The target is a putative DNA-binding protein of the MmcQ/YjbR family from Bacteroidota.

Target sequence: MNIEDIREYCLSKKGTTEELPFGPDTLVFKVGGKVYLLVGLNQIDELSFNVKCDPDAALELRADFPGTVTPGYHMNKKHWNTVYCNRELSDQRLQELIDHSYALVFASLPKKVAASI

Starting nanobody, numbered sequentially along the chain: EVQLVESGGGLVQPGGSLRLSCAASGFTFDVFAMAWYRQAPGKGRELVAGIFVTGGTKYADSVKGRFTISRDNAKNTLYLQMNSLRPEDTAVYYCAALTSLYFRADGVKHWGQGTLVTVSS

The predicted pose of the binder on its target:
């Protein structure tokens, strides 16, 4: 997956916004005003994204794919992973990790916010 | 109110087929991974099959090649096609909506009420 693939996949998800809240180098995807994916635009030759993950699953993924899944960079390391594209994981597996983050963040939204999406 | 309502259970002879359905309402169905669990008398609940939003599937070894999980996001419905049924498939089958990557039961957000499948001569 390249940056355009990540953008298209995230924007296909209901209620997703694409934003630059931290300046021009970090693209942020939110649902219901909460971040579910961050991607750095200045390291496209080693493209990675940051996603929320269930803590136990995060530890298992890091153990199973130590060259591809690492503790979240600049994020809460308990709940976030950094995931490198074009290494050990297929595009379908990368999409499943994006979906997982989206679902976790969506499930955390107030009922009123979730209903509006 | 969140509801998962299973149907399609019943009595069937060994070698027979059943198709289970789970109608979902009260939540955004296409956000969650979905799964079927089953519980035989005196046993814990076990994963039968799971399906991600993207369509990727996972099956228990005991049902591979015999059962097929599917979902219809337009109808908010989860399905389980059960072929070549055996007496050991006798259980209450539960629909589940979850956020777990590994389909662990402790990651289930919503459970259905269950539908009984009995495989007997």
């Amino acid at each position: 997956m390249n940056i355009e693939d990540i953008r298209e996949y995230c924007l296909s998800k209901k209620g997703t916004t694409e934003e630059l809240p931290f300046g021009p180098d970090t693209l942020v995807f939110k649902v219901g005003g909460k971040v579910y994916l961050l991607v750095g635009l200045n390291q496209i030759d080693e493209l990675s994204f940051n996603v929320k993950c269930d803590p136990d699953a995060a530890l298992e993924l890091r153990a199973d794919f130590p060259g591809t899944v690492t503790p979240g960079y600049h994020m809460n390391k308990k709940h976030w992973n950094t995931v490198y594209c074009n290494r050990e994981l297929s595009d379908q597996r990368l999409q499943e990790l994006i979906d997982h983050s989206y679902a976790l963040v969506f499930a955390s939204l107030p009922k009123k916010v979730a209903a509006s999406i | 109110e969140v509801q998962l309502v299973e149907s399609g259970g019943g009595l069937v002879q060994p070698g027979g087929s059943l198709r289970l359905s789970c109608a979902a309402s009260g939540f955004t169905f296409d956000v969650f991974a979905m799964a079927w669990y089953r519980q035989a008398p005196g046993k814990g609940r076990e994963l039968v099959a799971g399906i991600f939003v993207t369509g990727g599937t996972k099956y228990a070894d005991s049902v591979k090649g015999r059962f097929t999980i599917s979902r219809d996001n337009a109808k908010n419905t989860l399905y389980l096609q059960m072929n070549s049924l055996r007496p050991e498939d006798t259980a209450v089958y539960y629909c589940a909506a979850l956020t777990s990557l590994y389909f662990r039961a402790d990651g289930v957000k919503h459970w259905g009420q269950g539908t009984l499948v009995t495989v007997s001569s």

All structures and binding effects described here are computed, and none has been measured.

The first step pairs Val31Ile in the binder's CDR1 with Tyr102Lys in CDR3, and by the model the variant is less likely to bind. Val31 originally lies against the target's Tyr102, Ala103 and Phe106, while the binder's own Tyr102 rests on target Ala57 and Glu60. No reliable complex is predicted for the variant, so crowding by isoleucine and loss of the aromatic ring are both possible causes. The starting design remains the template, the best design so far, on which the next step builds.

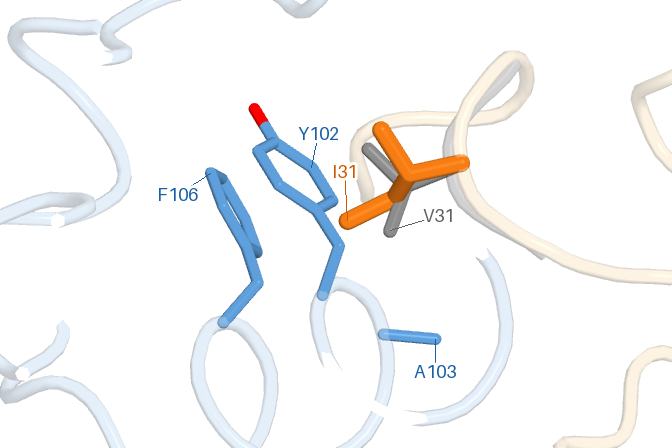
Val31Ile beside target Tyr102, Ala103 and Phe106, with the old side chain gray, the new one orange and the target's residues blue. Only one of the repeated predictions is pictured each time, with dashes for its possible hydrogen bonds; the discussion ignores those that don't recur across predictions.

Combining Tyr102Val with Arg104Phe makes predicted binding far less likely. In the template, both CDR3 residues engage target Glu60, tyrosine by packing and arginine through a salt bridge. The variant's placement is uncertain, but two nonpolar side chains would plausibly be poor partners for a carboxylate.

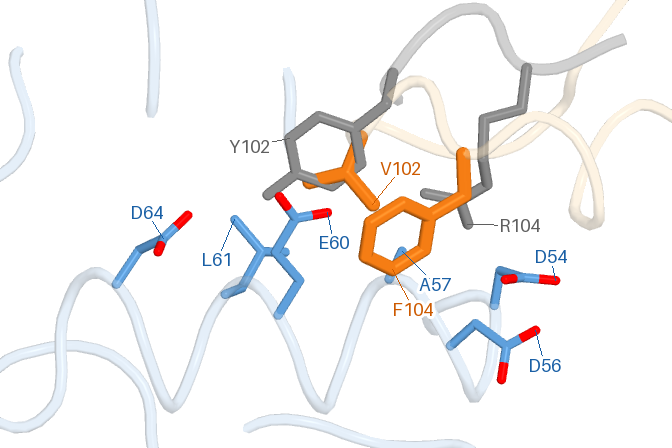
Tyr102Val and Arg104Phe near target Asp56, Ala57 and Glu60.

With Phe32Ile, Ser100Lys, Leu101Gln and Arg104Gly, the nanobody is far less likely to bind, by the model. The template's Phe32 meets target Ala107, Ser100 grazes target His100, and Leu101 sits among target Ala57, Leu97 and His100. Glutamine may suit that largely nonpolar site poorly, and glycine cannot keep the salt bridge, but the variant yields no dependable structure and the effects cannot be separated.

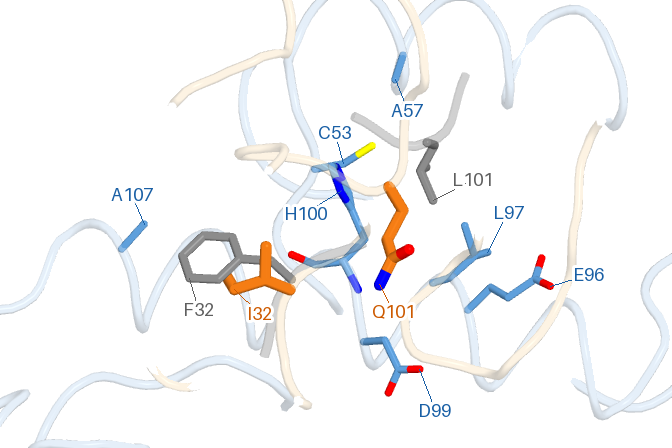
Leu101Gln and Phe32Ile overlaid on the template's pose, with target Ala57, Leu97, His100 and Ala107.

The next step introduces Thr28Arg, Gly56Ile, Thr99Arg and Leu101Arg, and the modelled likelihood of binding falls sharply. Before the change, binder Thr28 contacts target Phe106, and Gly56 skims target Gln92 and Glu96. Binder Thr99 makes a backbone hydrogen bond to target His100 and fits against Ala103 and Leu104 on the same helix. Long, charged arginines at 99 and 101 may not fit there, although the new contacts cannot be assigned.

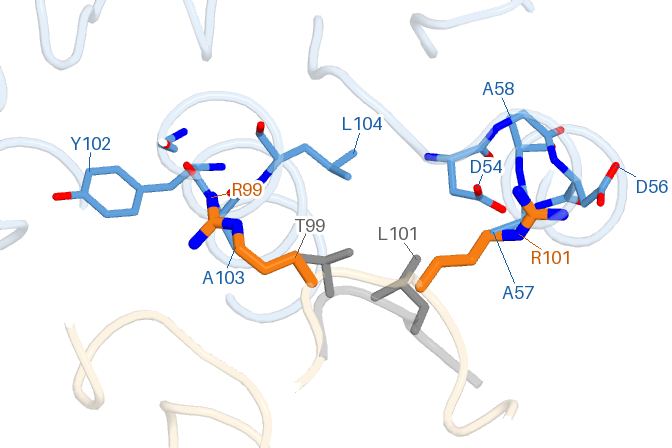
Leu101Arg and Thr99Arg superimposed on the template's pose, near target Ala57, Ala103 and Leu104.

Lys109Gln, alone in CDR3, gives a design that the model finds more likely to bind. The lysine has no lasting contact, whereas the glutamine brushes target Ala107, and binder Thr54 in CDR2 gains a hydrogen bond to target Glu96. So light a touch hardly explains the gain, and removing the charge may instead alter how the loops settle. This variant becomes the template.

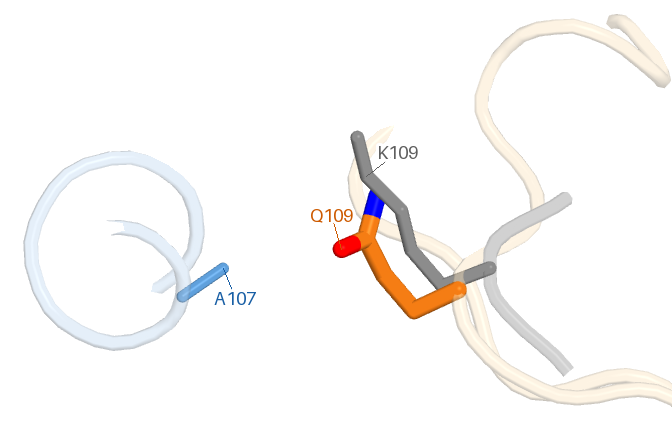
Lys109Gln next to target Ala107.

When Lys58Tyr, Tyr102Leu, Gly107Arg and Gln109Ala are applied to it, binding is predicted to be much less likely. Binder Lys58 and Gly107 have no steady partners and Gln109 only a marginal one, leaving Tyr102 as the one firm contact replaced. Losing its ring from target Ala57 and Glu60 is a reasonable suspect, though the variant cannot be placed with confidence.

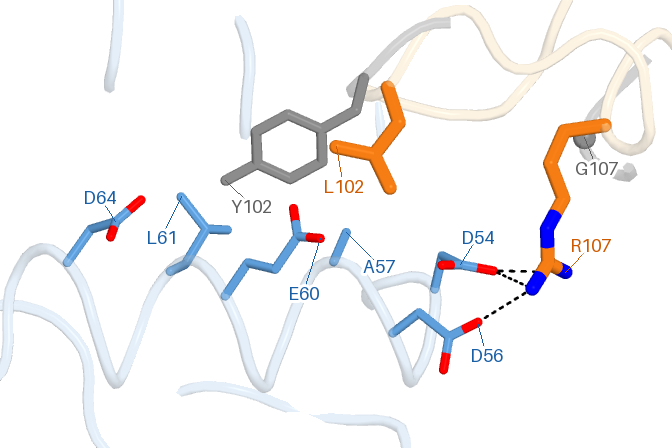
Tyr102Leu and Gly107Arg with target Asp54, Ala57 and Glu60.

Thr28Ser and Thr54Asn together raise the computed likelihood of binding. Thr28 only skims target Lys14 and Phe106 in this template, whereas serine hydrogen-bonds to the former and packs against the latter. Asn54 exchanges the threonine's bond to target Glu96 for one to the backbone of target Gln92. Binder Asp30 also gains a salt bridge with target Lys14, and Leu101 reaches target Leu61. The smaller serine may let CDR1 approach more closely, but the credit belongs to the pair, and both are carried forward.

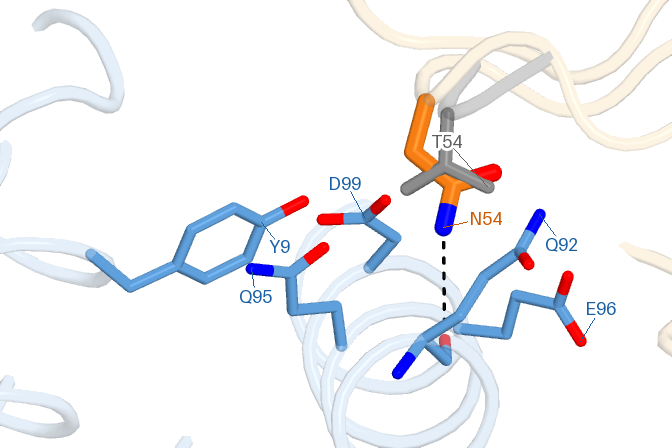
Thr54Asn among target Tyr9, Gln92 and Glu96.

In CDR2, Val53Tyr with Asn54His leaves the design far less likely to bind, by the model. Tyrosine, like valine, makes only glancing contact with target Asp99. Histidine gives up the bond to the target's Gln92 backbone and instead packs against and hydrogen-bonds to target Tyr9. The backbone bond may be the more useful, or two adjacent rings may be too bulky.

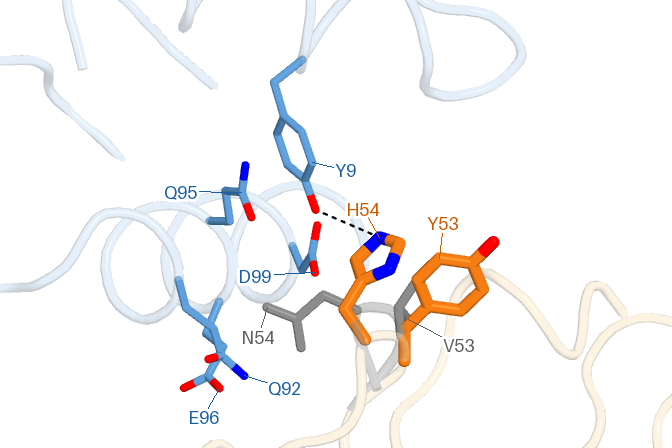
Asn54His and Val53Tyr beside target Tyr9, Gln92 and Asp99.

A variant carrying Val31Leu, Phe52Lys, Asn54Thr and Leu101Asp is also predicted to be far less likely to bind. In the template, Phe52 leans on target Glu96, and Leu101 is surrounded by target Ala57, Leu61, Glu96, Leu97 and His100. No trustworthy arrangement emerges for the variant, but burying aspartate among leucines and near a glutamate is probably costly.

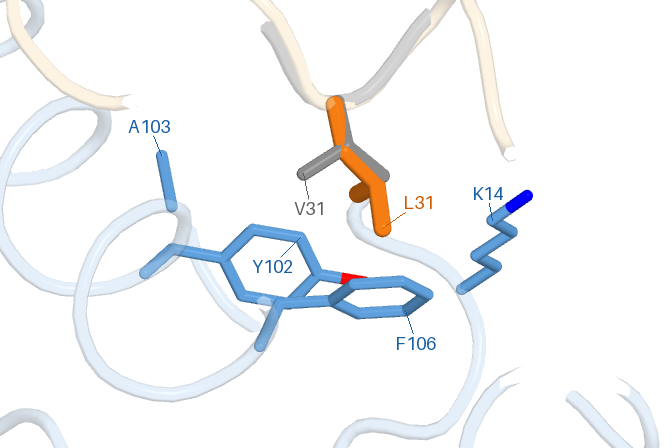
Val31Leu laid onto the template's pose, with target Tyr102, Ala103 and Phe106.

Phe32Ser and Val53Leu greatly reduce the modelled chance of binding, and the variant's position is unresolved. Serine removes the ring that covers target Ala107, while leucine enlarges a residue that scarcely reaches target Asp99. The firmer contact of Phe32 makes its loss the likelier cause.

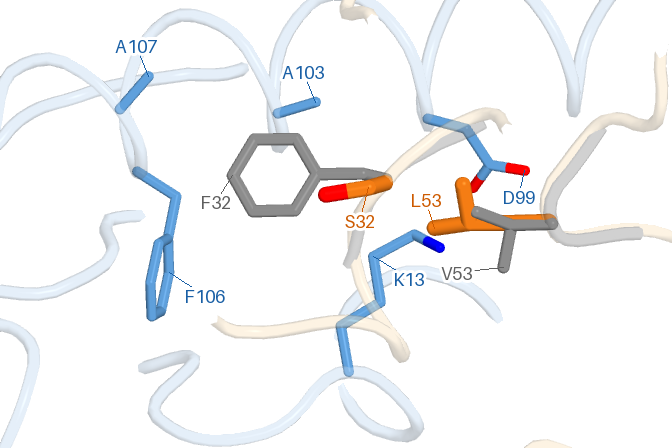
Val53Leu and Phe32Ser near target Asp99, Phe106 and Ala107.

After Asn54Tyr and Tyr102His, the model again judges binding far less likely. Tyrosine is probably too large to reproduce the asparagine's bond to the target's Gln92 backbone, and histidine offers target Ala57 and Glu60 a smaller, more polar ring. Without a credible complex, both explanations remain conjecture.

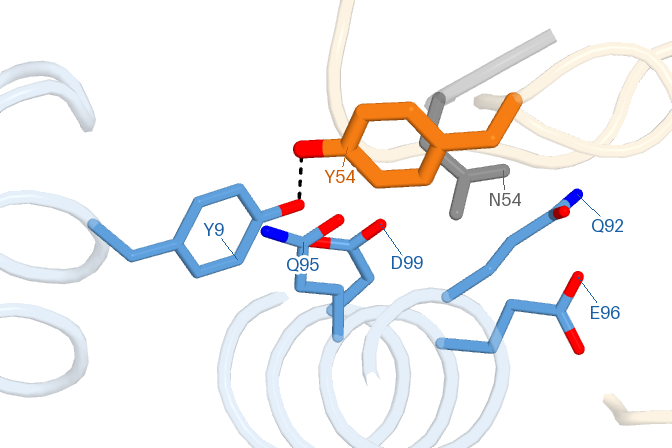
Asn54Tyr with target Tyr9, Gln92 and Glu96.

The CDR3 substitutions Leu101Phe and Arg104Tyr make the design much less likely to bind in the prediction. Phenylalanine keeps most of the leucine's neighbours, losing target Glu96 and adding Cys53. Arg104 by now only grazes target Asp56, whereas tyrosine hydrogen-bonds to target Glu60, and binder Val53 settles against target Asp99. These apparently favorable contacts do not explain the decline.

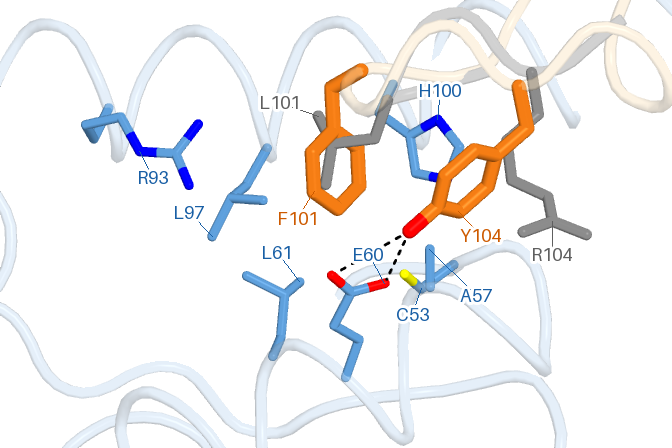
Leu101Phe and Arg104Tyr among target Cys53, Glu60, Leu61 and Leu97.

With Ser28Tyr and Tyr102Arg, binding is less likely, by the model. Tyr28 packs against target Lys14 and Phe106 and bonds to the backbone of target Ala114 and Ala115, but forfeits the serine's hydrogen bond to Lys14. Arg102 forms a salt bridge with target Glu60 while leaving Ala57, and binder Leu101 loses target Leu61. The new polar contacts seem not to repay these losses.

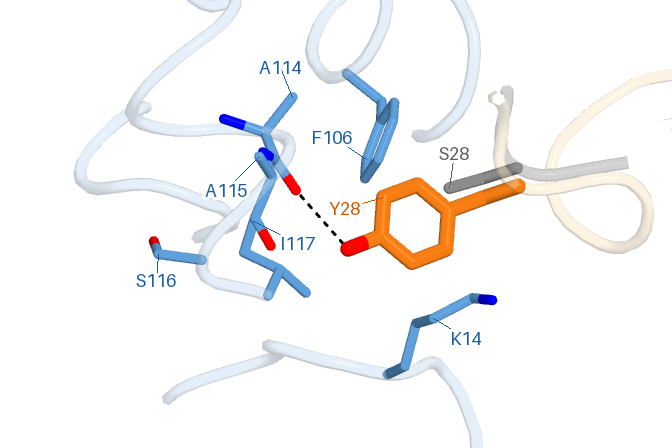
Ser28Tyr beside target Lys14, Phe106, Ala114 and Ala115.

Phe32Ala on its own makes predicted binding far less likely. Trimming the side chain to a methyl group removes the ring that rests on target Ala107, and the nanobody no longer adopts a well-defined pose. Here the effect belongs to a single position, whose ring may both cover the target helix and support the binder's loops.

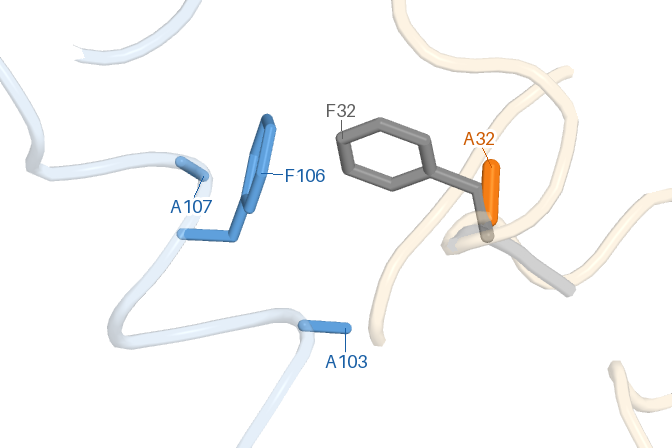
Phe32Ala opposite target Ala103, Phe106 and Ala107.

The set Phe52His, Val53Asn, Asn54Leu and Leu101Ser lowers the computed likelihood of binding steeply, leaving the new contacts undetermined. A leucine side chain cannot hydrogen-bond to the target's Gln92 backbone, and the other substitutions make hydrophobic residues polar. Serine in particular would probably leave a gap beside target Leu97 and His100.

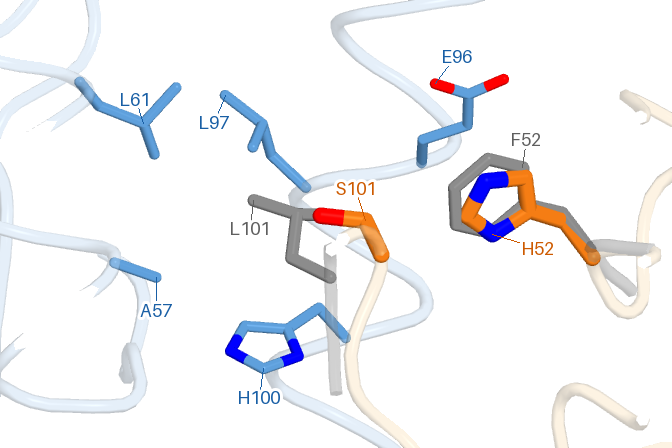
Leu101Ser and Phe52His overlaid on the template's pose, with target Glu96, Leu97 and His100.

Lys58Asn, Ala105Glu, Gly107Gln and Gln109Met produce a design that is far more likely to bind, by the model. Gln107 hydrogen-bonds to target Asp54, where glycine has no stable contact. Positions 58 and 105 still lack steady partners, and Met109 touches target Ala107 as lightly as glutamine does. Binder Phe32 now extends over target Ala103 and Phe106, and Asn54 packs against target Glu96, although Leu101 loses target Leu61. The new bond and broader aromatic packing may account for the gain, but no substitution is isolated. All four are kept.

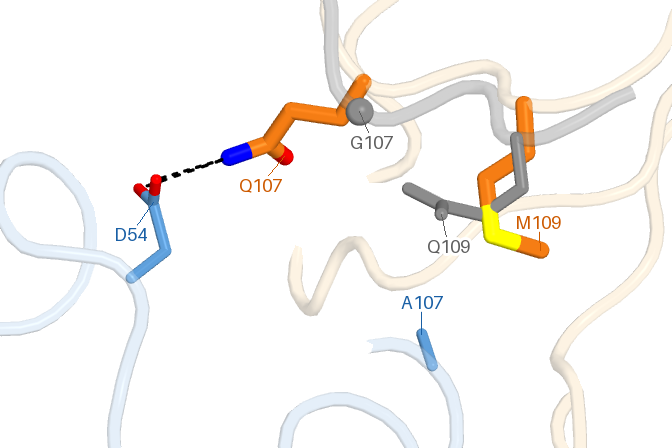
Gly107Gln and Gln109Met with target Asp54 and Ala107.

This design is the best overall and is predicted to be far more likely to bind than the starting nanobody. It carries Thr28Ser, Thr54Asn, Lys58Asn, Ala105Glu, Gly107Gln and Lys109Met, and its interface is modelled with confidence.

Final sequence: EVQLVESGGGLVQPGGSLRLSCAASGFSFDVFAMAWYRQAPGKGRELVAGIFVNGGTNYADSVKGRFTISRDNAKNTLYLQMNSLRPEDTAVYYCAALTSLYFREDQVMHWGQGTLVTVSS

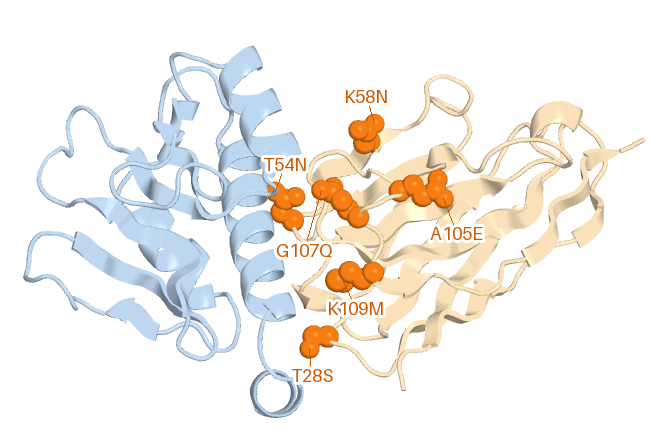
The final complex, with the target pale blue, the binder pale orange and the side chains that differ from the start as orange spheres.

The predictions favor a binder that keeps a largely hydrophobic core against the target helix spanning Glu96 to Ala107. On the binder, this means compact Val31, aromatic Phe32 and Phe52, Thr99 with its backbone hydrogen bond, and aliphatic Leu101, with the ring of Tyr102 covering target Ala57 and Glu60 nearby. The evidence is most direct for Phe32, since the others are replaced only in combination.

Around that core, the predictions favor neutral hydrogen-bonding side chains: Ser28 for target Lys14, Asn54 for the backbone of target Gln92, and Gln107 for target Asp54. Binder Asp30 adds a salt bridge to target Lys14, and an uncharged residue appears preferable to lysine at binder position 109. The changes to avoid are removal of the ring at 32 and, more tentatively, polar, charged or aromatic replacements for Leu101, bulky side chains at 54, and replacement of the binder's Tyr102, even where the variant gains new contacts.